# Swapping residues in a nanobody against RhuM

The target is RhuM protein from Bacteroidales, possibly one domain of it.

Target sequence: MKRGIIIIENKTVSVTGNEVWMTATEIAGLFHAGVPAVNAAIKAVRKSDVLNDYEVCRYMRLENGLHADVYALEIIIPIAFRLNTYCTHVFRRWWKTEKYGRKL

Starting nanobody, the binder: QVQLVESGGGLVQAGGSLRLSCTASGYGLNFDMMAWYRQAPGKERELVAAIILDRIILYADSVKGRFTISRDNTKNTVSLQMDSLKPEDTAVYYCNAMRDDDDEYRTYEFWGQGTQVTVSS

Predicted starting complex, target first:
């Protein structure tokens, strides 16, 4: 299974692959935020009643042979609202207007 | 200019209930997120509950099951129902709201002055 990765270039958001599954480090790179801030946001979002933890978090062997926790789009969206960077603003605008329906 | 006004704080015995309310006034009241934070003496300010895009609801683990956040967009009001209160819930509670300006890529964030909640044993 090739996991999807969200990329921001200039003001354009795109998704590679199929389903989005991103590590905390990849989310930090996406949003230009610190990994500690991303990890704190992940922890807070995972404790929400609206998310089913096993559907939004997995432990995966990555292509580089290492294992890591990866997170689905349903977690990444609220993380973007907890962090305030230029890239989180671009992502929030994209999500609000994108035809990827918000199943919130 | 946006103003957030909290109400409903006070002194209550453990096991009791309080309802906080925060009403926004001013121009540009279409917030993308409204939230409650709290800060106890000597502690960092922490998120208590948030409503994002009227769909995503978040709670701190310490209040889950006891607190309920709700939003009334017709009044630009966010409320926090606090049940089964514990002395550990004693803090100043702050209303927070955020609005993006997508045309100028600016984020506006607003804070209330805070309201004291004291839970006695």
């Amino acid at each position: 299974m090739k996991r999807g990765i969200i990329i921001i270039e200039n003001k354009t958001v795109s998704v590679t692959g199929n389903e989005v599954w991103m590590t905390a480090t990849e989310i930090a790179g996406l949003f230009h935020a610190g990994v500690p801030a991303v990890n704190a946001a992940i922890k807070a979002v995972r404790k929400s009643d609206v998310l089913n933890d096993y559907e939004v978090c997995r432990y995966m062997r990555l292509e580089n042979g290492l294992h890591a926790d990866v997170y689905a789009l349903e977690i990444i969206i609220p993380i973007a609202f907890r962090l305030n960077t230029y890239c989180t603003h671009v992502f929030r605008r994209w999500w609000k207007t994108e035809k990827y329906g918000r199943k919130l | 200019q946006v103003q957030l006004v909290e109400s409903g704080g006070g002194l209550v015995q453990a096991g009791g209930s309080l309802r906080l309310s925060c009403t926004a006034s001013g121009y540009g009241l279409n917030f993308d997120m409204m939230a409650w934070y709290r800060q106890a003496p000597g502690k960092e300010r922490e998120l208590v509950a948030a409503i994002i895009l009227d769909r995503i609801i978040l709670y701190a683990d310490s209040v889950k099951g006891r607190f309920t956040i709700s939003r009334d967009n017709t009044k630009n009001t966010v409320s926090l129902q606090m049940d089964s209160l514990k002395p550990e819930d004693t803090a100043v509670y702050y209303c927070n709201a955020m609005r993006d300006d997508d045309d100028e890529y600016r984020t506006y964030e607003f804070w209330g002055q805070g309201t004291q909640v004291t839970v006695s044993s």

Every structure here is computed, and every reported effect on binding comes from a computational interface score rather than an experiment.

## Tyr105Phe

Binder Tyr105, counting straight along the chain, sits in CDR3, the third binding loop. It lies against target Lys11, Tyr86, His89, Val90 and Arg93, and hydrogen-bonds to Arg93. What happens if the swap to Phe removes only its hydroxyl?

The mutant is predicted to bind better, and Phe105 joins the template. The ring still rests on Tyr86, His89, Val90 and Arg93, though the hydrogen bond is gone, as are binder salt bridges from Asp61 to Lys47 and from Lys64 to Asp49. Probably the aromatic ring matters here more than the polar hydroxyl.

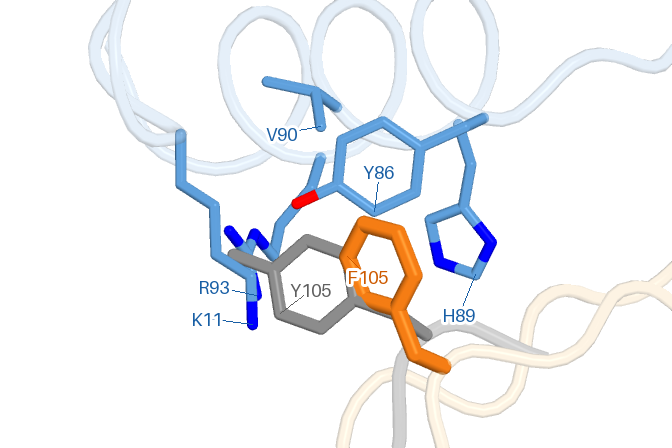
Tyr105Phe with target Lys11, Tyr86, His89, Val90 and Arg93; the old side chain is gray, the new one orange and the target blue. In every panel, a dashed line is a polar contact in that particular model; the description keeps to bonds found in a majority of the models.

## Tyr59Met

In CDR2, the second binding loop, binder Tyr59 makes only slight contact with target Lys47, Ser48 and Asp49. Does a flexible, greasy Met do more there?

The swap is predicted to be harmless, neither gain nor loss, so the template keeps Tyr59. Met59 forms a hydrogen bond from its backbone to Ser48, and nearby Leu58 now reaches Arg82. With so little contact from the original side chain, there was probably little to lose.

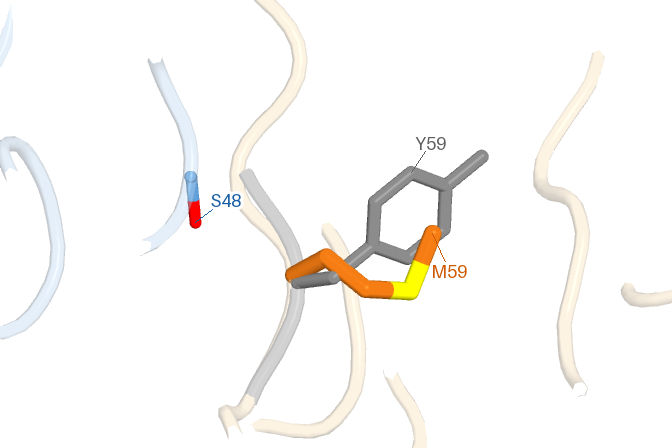
Tyr59Met near target Ser48, with the old binder laid onto the new pose.

## Glu104Ser

Binder Glu104 is in CDR3 but has no lasting contact with the target. Does it matter if this charged side chain becomes a small, neutral Ser?

Predicted binding is essentially unchanged, and the template stays as it was. Ser104 has no lasting contact either; the one gain is elsewhere, where Leu58 meets target Ser48. A side chain that stands clear of the target likely has little direct say in binding.

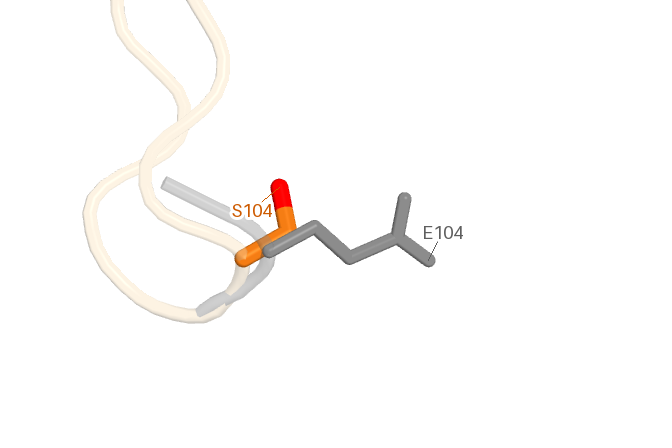
Glu104Ser, with no target residue close enough to be drawn.

## Leu58Ile

Binder Leu58, in CDR2, lies against target Pro78. Ile has the same size and greasiness but branches closer to the backbone. Can the interface tell them apart?

Hardly: the mutant is predicted to bind about as well as the template, which keeps Leu58. Ile58 still covers Pro78 and adds Val45. The likely reason is that either greasy side chain suits this nonpolar patch.

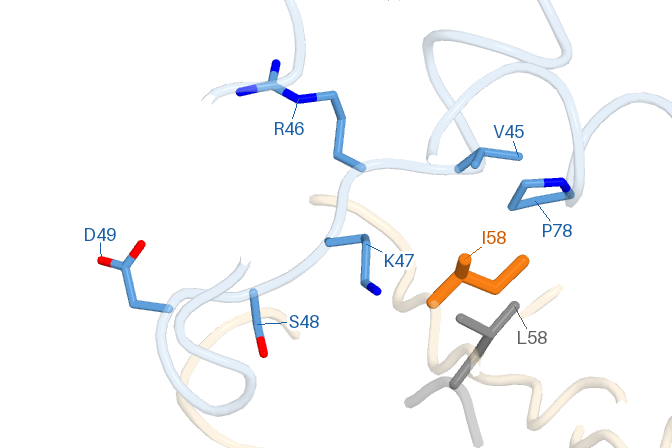
Leu58Ile with target Val45, Arg46, Lys47, Ser48, Asp49 and Pro78.

## Asp101Asn

Binder Asp101, in CDR3, just grazes target His89. Asn is nearly the same size but carries no charge. Is that charge needed?

Apparently not: the swap is predicted to be harmless, with no real change, and is not carried forward. Asn101 grazes His89 just as Asp did. Since Asp101 has no salt bridge to the target, losing its charge probably costs little.

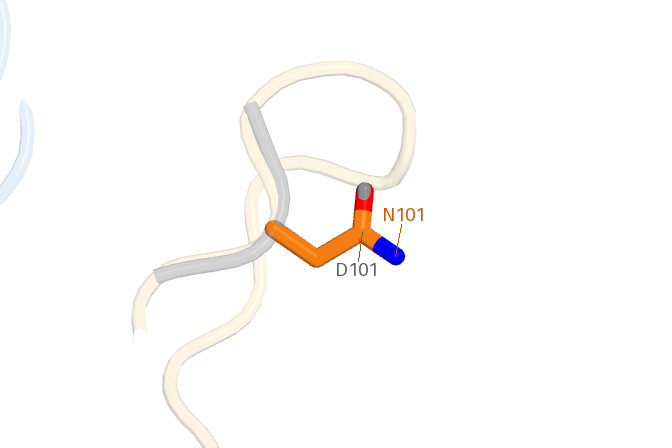
Asp101Asn, with no target residue close enough to be drawn.

## Ile52Leu

Binder Ile52, in CDR2, rests on target Pro78 and Phe81. Does Leu, its equally greasy isomer, fill the spot any differently?

No difference emerges: predicted binding is level with the template, which retains Ile52. Leu52 covers the same two residues, so greasy bulk, rather than one exact shape, is probably what counts at this position.

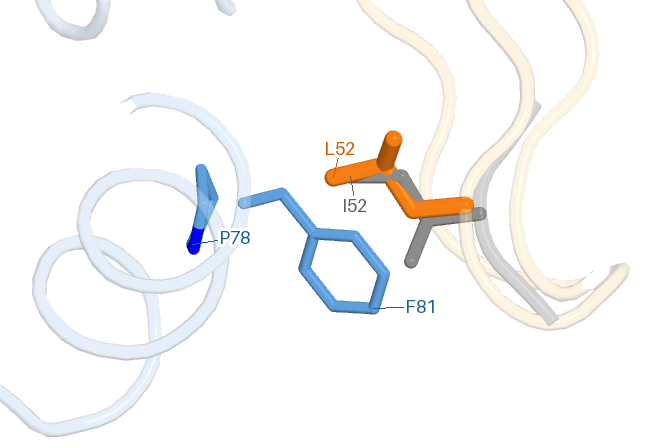
Ile52Leu with target Pro78 and Phe81.

## Tyr59Met with Thr107Leu

Here the earlier Met59 swap returns alongside a second one. Binder Tyr59 still touches Lys47, Ser48 and Asp49 only lightly, while Thr107, in CDR3, lies against target Asn84 and hydrogen-bonds to His89 and Arg92. What does the pair do?

Together the swaps are predicted to strengthen binding, and both enter the template. Leu107 covers Phe81 and Arg92, and its backbone hydrogen-bonds to Asn84; Met59 remains a light contact. Asp102 trades its salt bridge with Lys96 for one with Arg93. Since Met59 alone changed nothing, Leu107's greasy contact with Phe81 is the likelier source of the gain, though it was not tested alone.

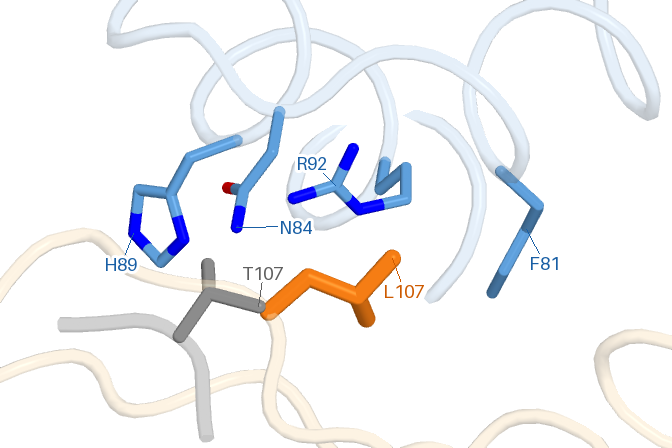
Thr107Leu with target Phe81, Asn84, His89 and Arg92.

## Met59Glu with Asp102Ala

Binder Met59 lightly touches Ser48 and Asp49. Asp102, in CDR3, hydrogen-bonds to target His89, lies against Arg93 and forms a salt bridge with it. What if one position gains an acid and the other loses one?

The double mutant is predicted to bind worse, so neither swap is kept. Glu59 just touches Asp49 and Val50, and Ala102 has only faint contact with His89 and Arg93. Losing the Asp102 salt bridge is a plausible cause, but acidic Glu59 beside acidic Asp49 may also hurt; the pair cannot separate them.

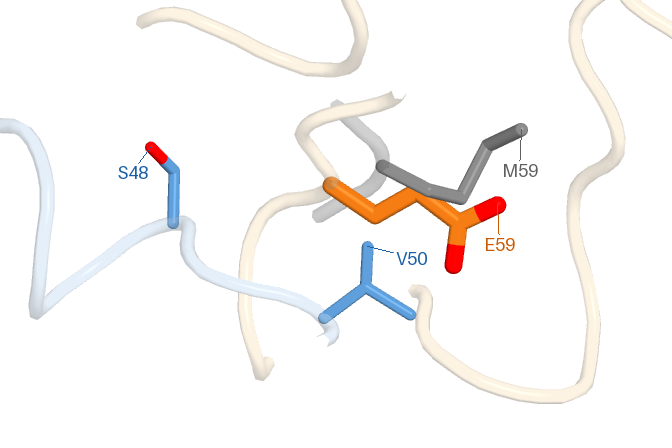
Met59Glu with target Ser48 and Val50.

## Asp32Gln with Met33Lys

Both residues sit in CDR1, the first binding loop. Binder Asp32 rests on target Phe81 and forms a salt bridge with Lys96; Met33 also lies against Phe81. Can a neutral Gln and a positive Lys replace them?

The pair is predicted to weaken binding, and the template is unchanged. Gln32 and Lys33 both still reach Phe81, but the salt bridge to Lys96 is gone. Removing a negative charge and adding a positive one probably suits this lysine- and arginine-rich surface poorly, though the share of each swap is unknown.

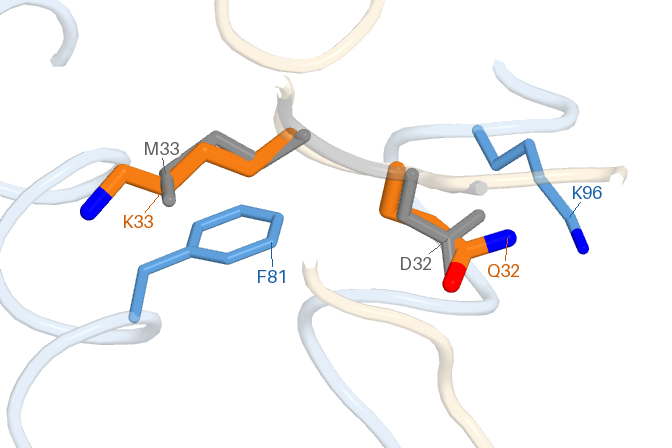
Asp32Gln and Met33Lys with target Phe81 and Lys96.

## Phe105Tyr with Leu107Gln

Binder Phe105 covers target Tyr86 and His89. Leu107 covers Phe81 and Arg92, with a backbone hydrogen bond to Asn84. What follows if both become more polar?

This mutant is predicted to be harmful, and the template keeps Phe105 and Leu107. Tyr105 regains its hydrogen bond to Arg93 and its wider contacts, including Lys11 and Val90, while Gln107 only brushes Phe81, Asn84 and Arg92. The lost greasy contact at 107 may explain the drop, but Tyr105 may contribute too, as Phe was favored there earlier.

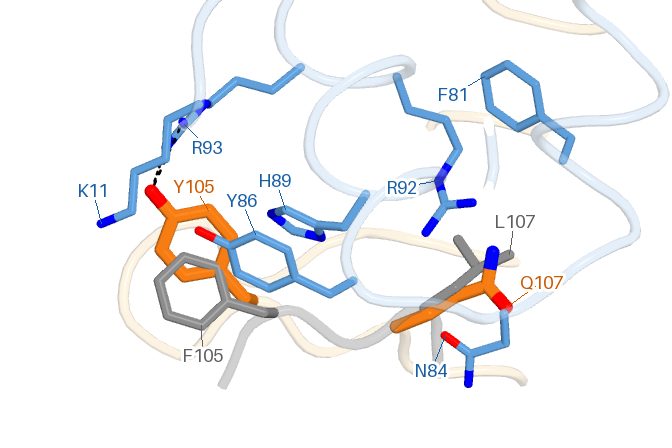
Phe105Tyr and Leu107Gln with target Lys11, Phe81, Asn84, Tyr86, His89, Arg92 and Arg93.

## Asp102Gly with Leu107Phe

Binder Asp102 binds target His89 and Arg93 through polar and charged contacts; Leu107 lies on Phe81 and Arg92. Could a bare Gly at 102 be offset by a larger, aromatic Phe at 107?

The double mutant is predicted to destabilize the complex severely, and the template stands. The model finds no placement it can trust, so there are no new contacts to interpret. Gly cannot supply the lost negative charge, which may be part of the reason, but the effect of Phe107 is not isolated.

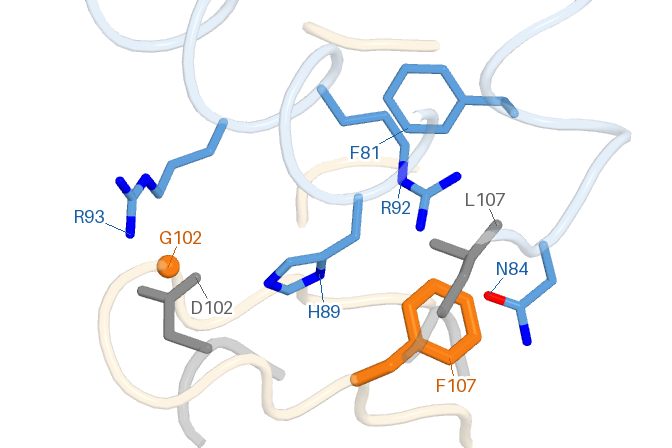
Asp102Gly and Leu107Phe with target Phe81, Asn84, His89, Arg92 and Arg93.

## Asp100Tyr

Binder Asp100, in CDR3, hydrogen-bonds to target His89, lies against His89 and Arg92, and forms a salt bridge with Arg92. Can a large aromatic ring take over from this small acid?

The swap is predicted to weaken binding greatly, and Asp100 remains in the template. No trustworthy placement emerges, so Tyr100's contacts cannot be described. The likely problem is that Tyr is bulkier and lacks the negative charge that pairs with Arg92.

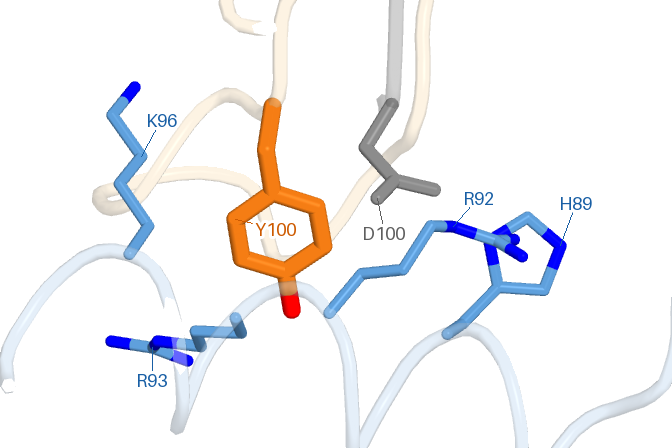
Asp100Tyr with target His89, Arg92, Arg93 and Lys96.

## Phe105Gly with Leu107Lys

Binder Phe105 rests on target Tyr86 and His89, and Leu107 on Phe81 and Arg92. What remains if the first loses its side chain and the second becomes positively charged?

The pair is predicted to be strongly harmful and is dropped. Again the model settles on no dependable arrangement. Gly removes the aromatic ring, while Lys brings positive charge toward Arg92; either could plausibly do damage, and nothing here divides the blame.

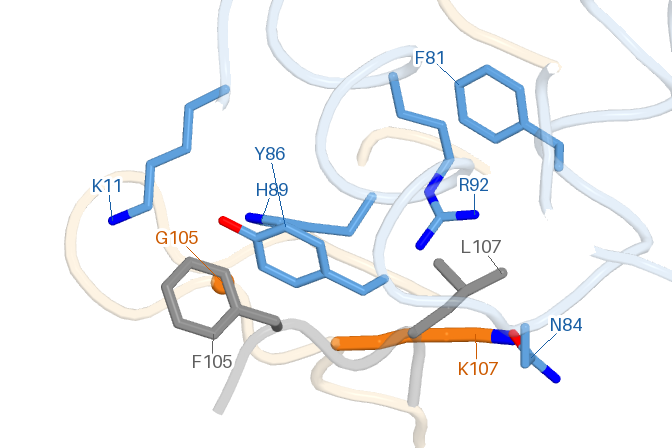
Phe105Gly and Leu107Lys with target Lys11, Phe81, Asn84, Tyr86, His89 and Arg92.

## Leu58Pro

Binder Leu58 lies against target Pro78, a place where Ile made no difference. Does rigid Pro do as well?

It is predicted to bind worse, and Leu58 stays. The whole binder shifts: Pro58 now meets Val56 and Glu74, with a backbone hydrogen bond to Arg46, while Leu107 loses its own to Asn84. New salt bridges, Glu44 to Lys47 and Arg55 to Glu74, do not make up for this. Pro's rigidity probably disturbs the loop.

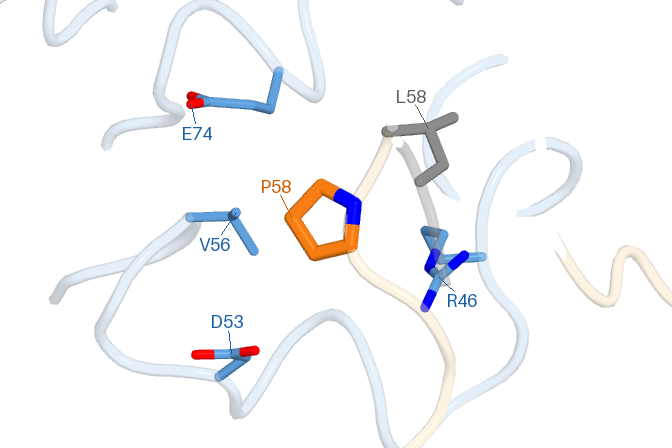
Leu58Pro with target Arg46, Asp53, Val56 and Glu74, with the old binder laid onto the new pose.

## Phe105Arg

Binder Phe105 covers target Tyr86 and His89. Can a long, positively charged Arg hold the same ground?

The mutant is predicted to weaken binding, so Phe105 is retained. Arg105 still lies on Tyr86 and His89, but its charge comes near that of Lys11. Repulsion between the two is the likely cost.

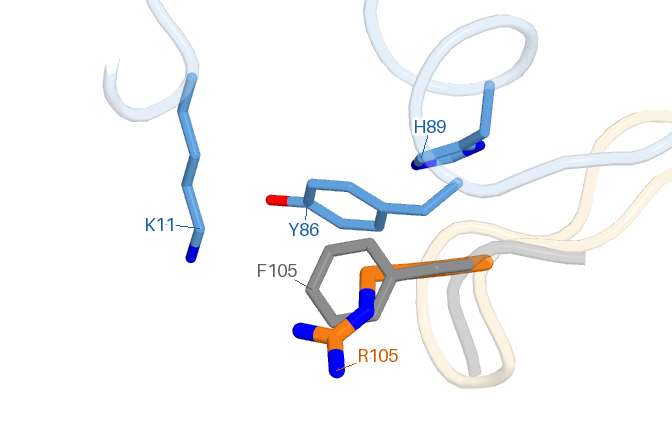
Phe105Arg with target Lys11, Tyr86 and His89.

## Asp102Glu

Binder Asp102 hydrogen-bonds to target His89 and forms a salt bridge with Arg93. Glu keeps the charge but is slightly longer. Is the charge enough?

Not by this prediction: the swap is expected to bind worse, and Asp102 stays. Glu102 only skims His89 and Arg93, without the salt bridge or hydrogen bond. Side-chain length, as well as charge, therefore seems to matter.

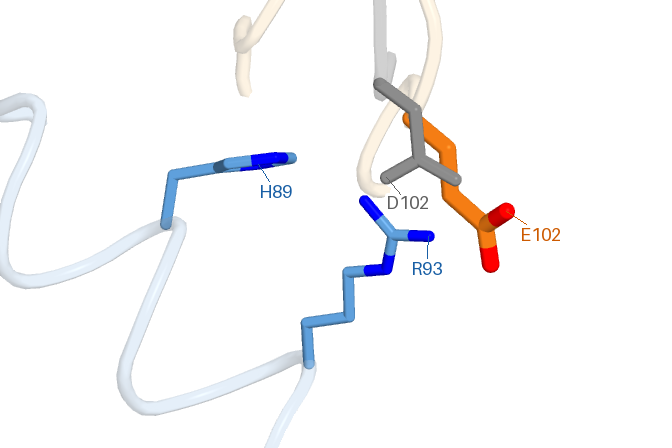
Asp102Glu with target His89 and Arg93.

## Leu53Asn with Leu107Ile

Binder Leu53, in CDR2, lies against target Phe81, Trp95 and Lys96; Leu107 covers Phe81 and Arg92. What if one turns polar and the other only changes shape?

The pair is predicted to destabilize the complex by a wide margin, and the template is unchanged. No reliable placement results. Polar Asn is probably a poor match for Phe81 and Trp95, but the part played by Ile107 stays unknown.

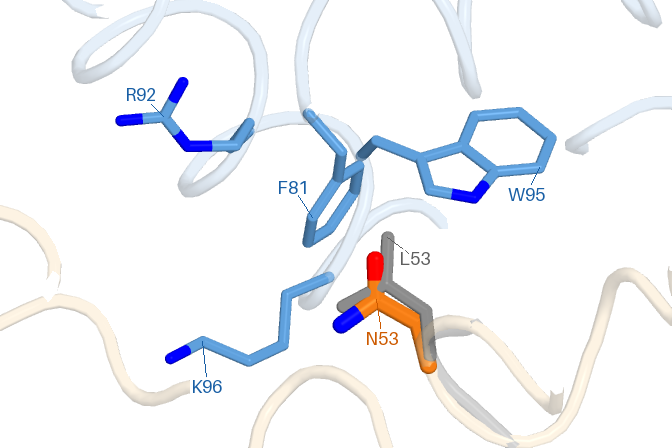
Leu53Asn with target Phe81, Arg92, Trp95 and Lys96.

## Ile56Leu

Binder Ile56, in CDR2, rests on target Ile77. Leu is its isomer, with the branch one carbon farther out. Does so small a change register?

It is predicted to strengthen binding greatly, and Leu56 enters the template. Leu56 touches Trp95 as well as Ile77. Elsewhere, Asp32 gains a salt bridge with Arg93, Glu44 gains one with Lys47, and Leu47 meets Ser48. The added greasy contact with Trp95 likely helps, though it may not account for so large an effect.

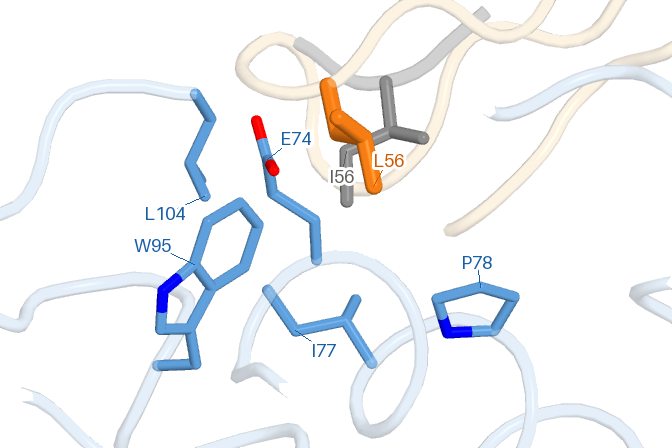
Ile56Leu with target Glu74, Ile77, Pro78, Trp95 and Leu104.

## Asp32Tyr with Asp102Ser

Binder Asp32 rests on target Phe81 and forms salt bridges with Arg93 and Lys96; Asp102 forms one with Arg93. Can an aromatic and a small polar residue replace these two acids?

The double mutant is predicted to bind far worse, so the template keeps both. Tyr32 lies on Phe81, Arg92 and Lys96, but Ser102 has only faint contact with His89 and Arg93. Losing two negative charges beside so many positive ones is the probable reason, with the shares unresolved.

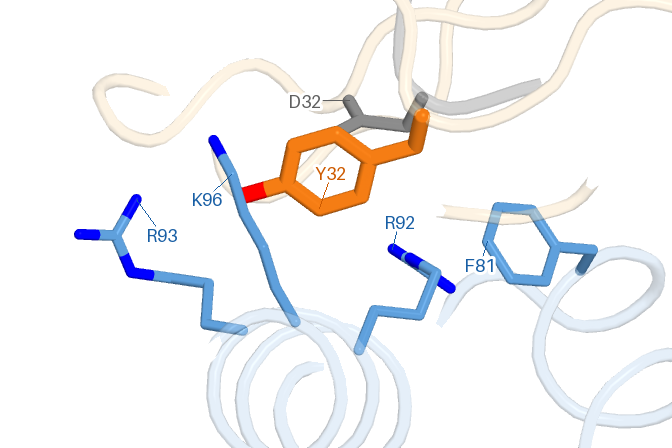
Asp32Tyr with target Phe81, Arg92, Arg93 and Lys96.

## The template after the last mutant

The overall best design carries Leu56, Met59, Phe105 and Leu107, and is predicted to bind far better than the starting nanobody.

Final nanobody: QVQLVESGGGLVQAGGSLRLSCTASGYGLNFDMMAWYRQAPGKERELVAAIILDRLILMADSVKGRFTISRDNTKNTVSLQMDSLKPEDTAVYYCNAMRDDDDEFRLYEFWGQGTQVTVSS

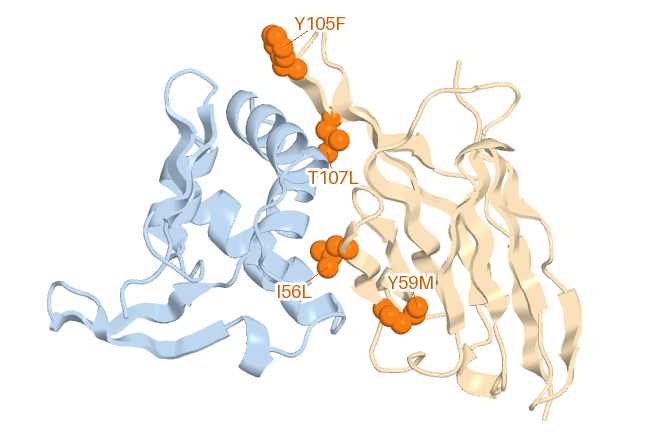
The whole final complex, target pale blue and binder pale orange, with the side chains that differ from the start as orange spheres.

## What RhuM wants from a binder

The predictions favor acids facing the target's positive helix residues, Arg92, Arg93 and Lys96. Asp100 and Asp102 are best kept: Tyr at 100 and even Glu at 102 are each predicted to be harmful alone. Asp32 looks valuable too, although it was replaced only in pairs.

Beside the acids, the predictions favor a greasy surface over Ile77, Pro78, Phe81 and Trp95. Leu is preferred to Ile at 56, while either serves at 52 and 58; Pro at 58 is best avoided. Leu53 appears to need its greasy character, but its one replacement came with another swap. Leu107 also looks favorable, with the same caution.

At 105, an aromatic ring without a hydroxyl is preferred over Tyr86 and His89, and positive charge near Lys11 is best avoided. Positions 101 and 104 tolerate the loss of their charge, and 59 accepts Tyr or Met, so they offer freedom rather than grip.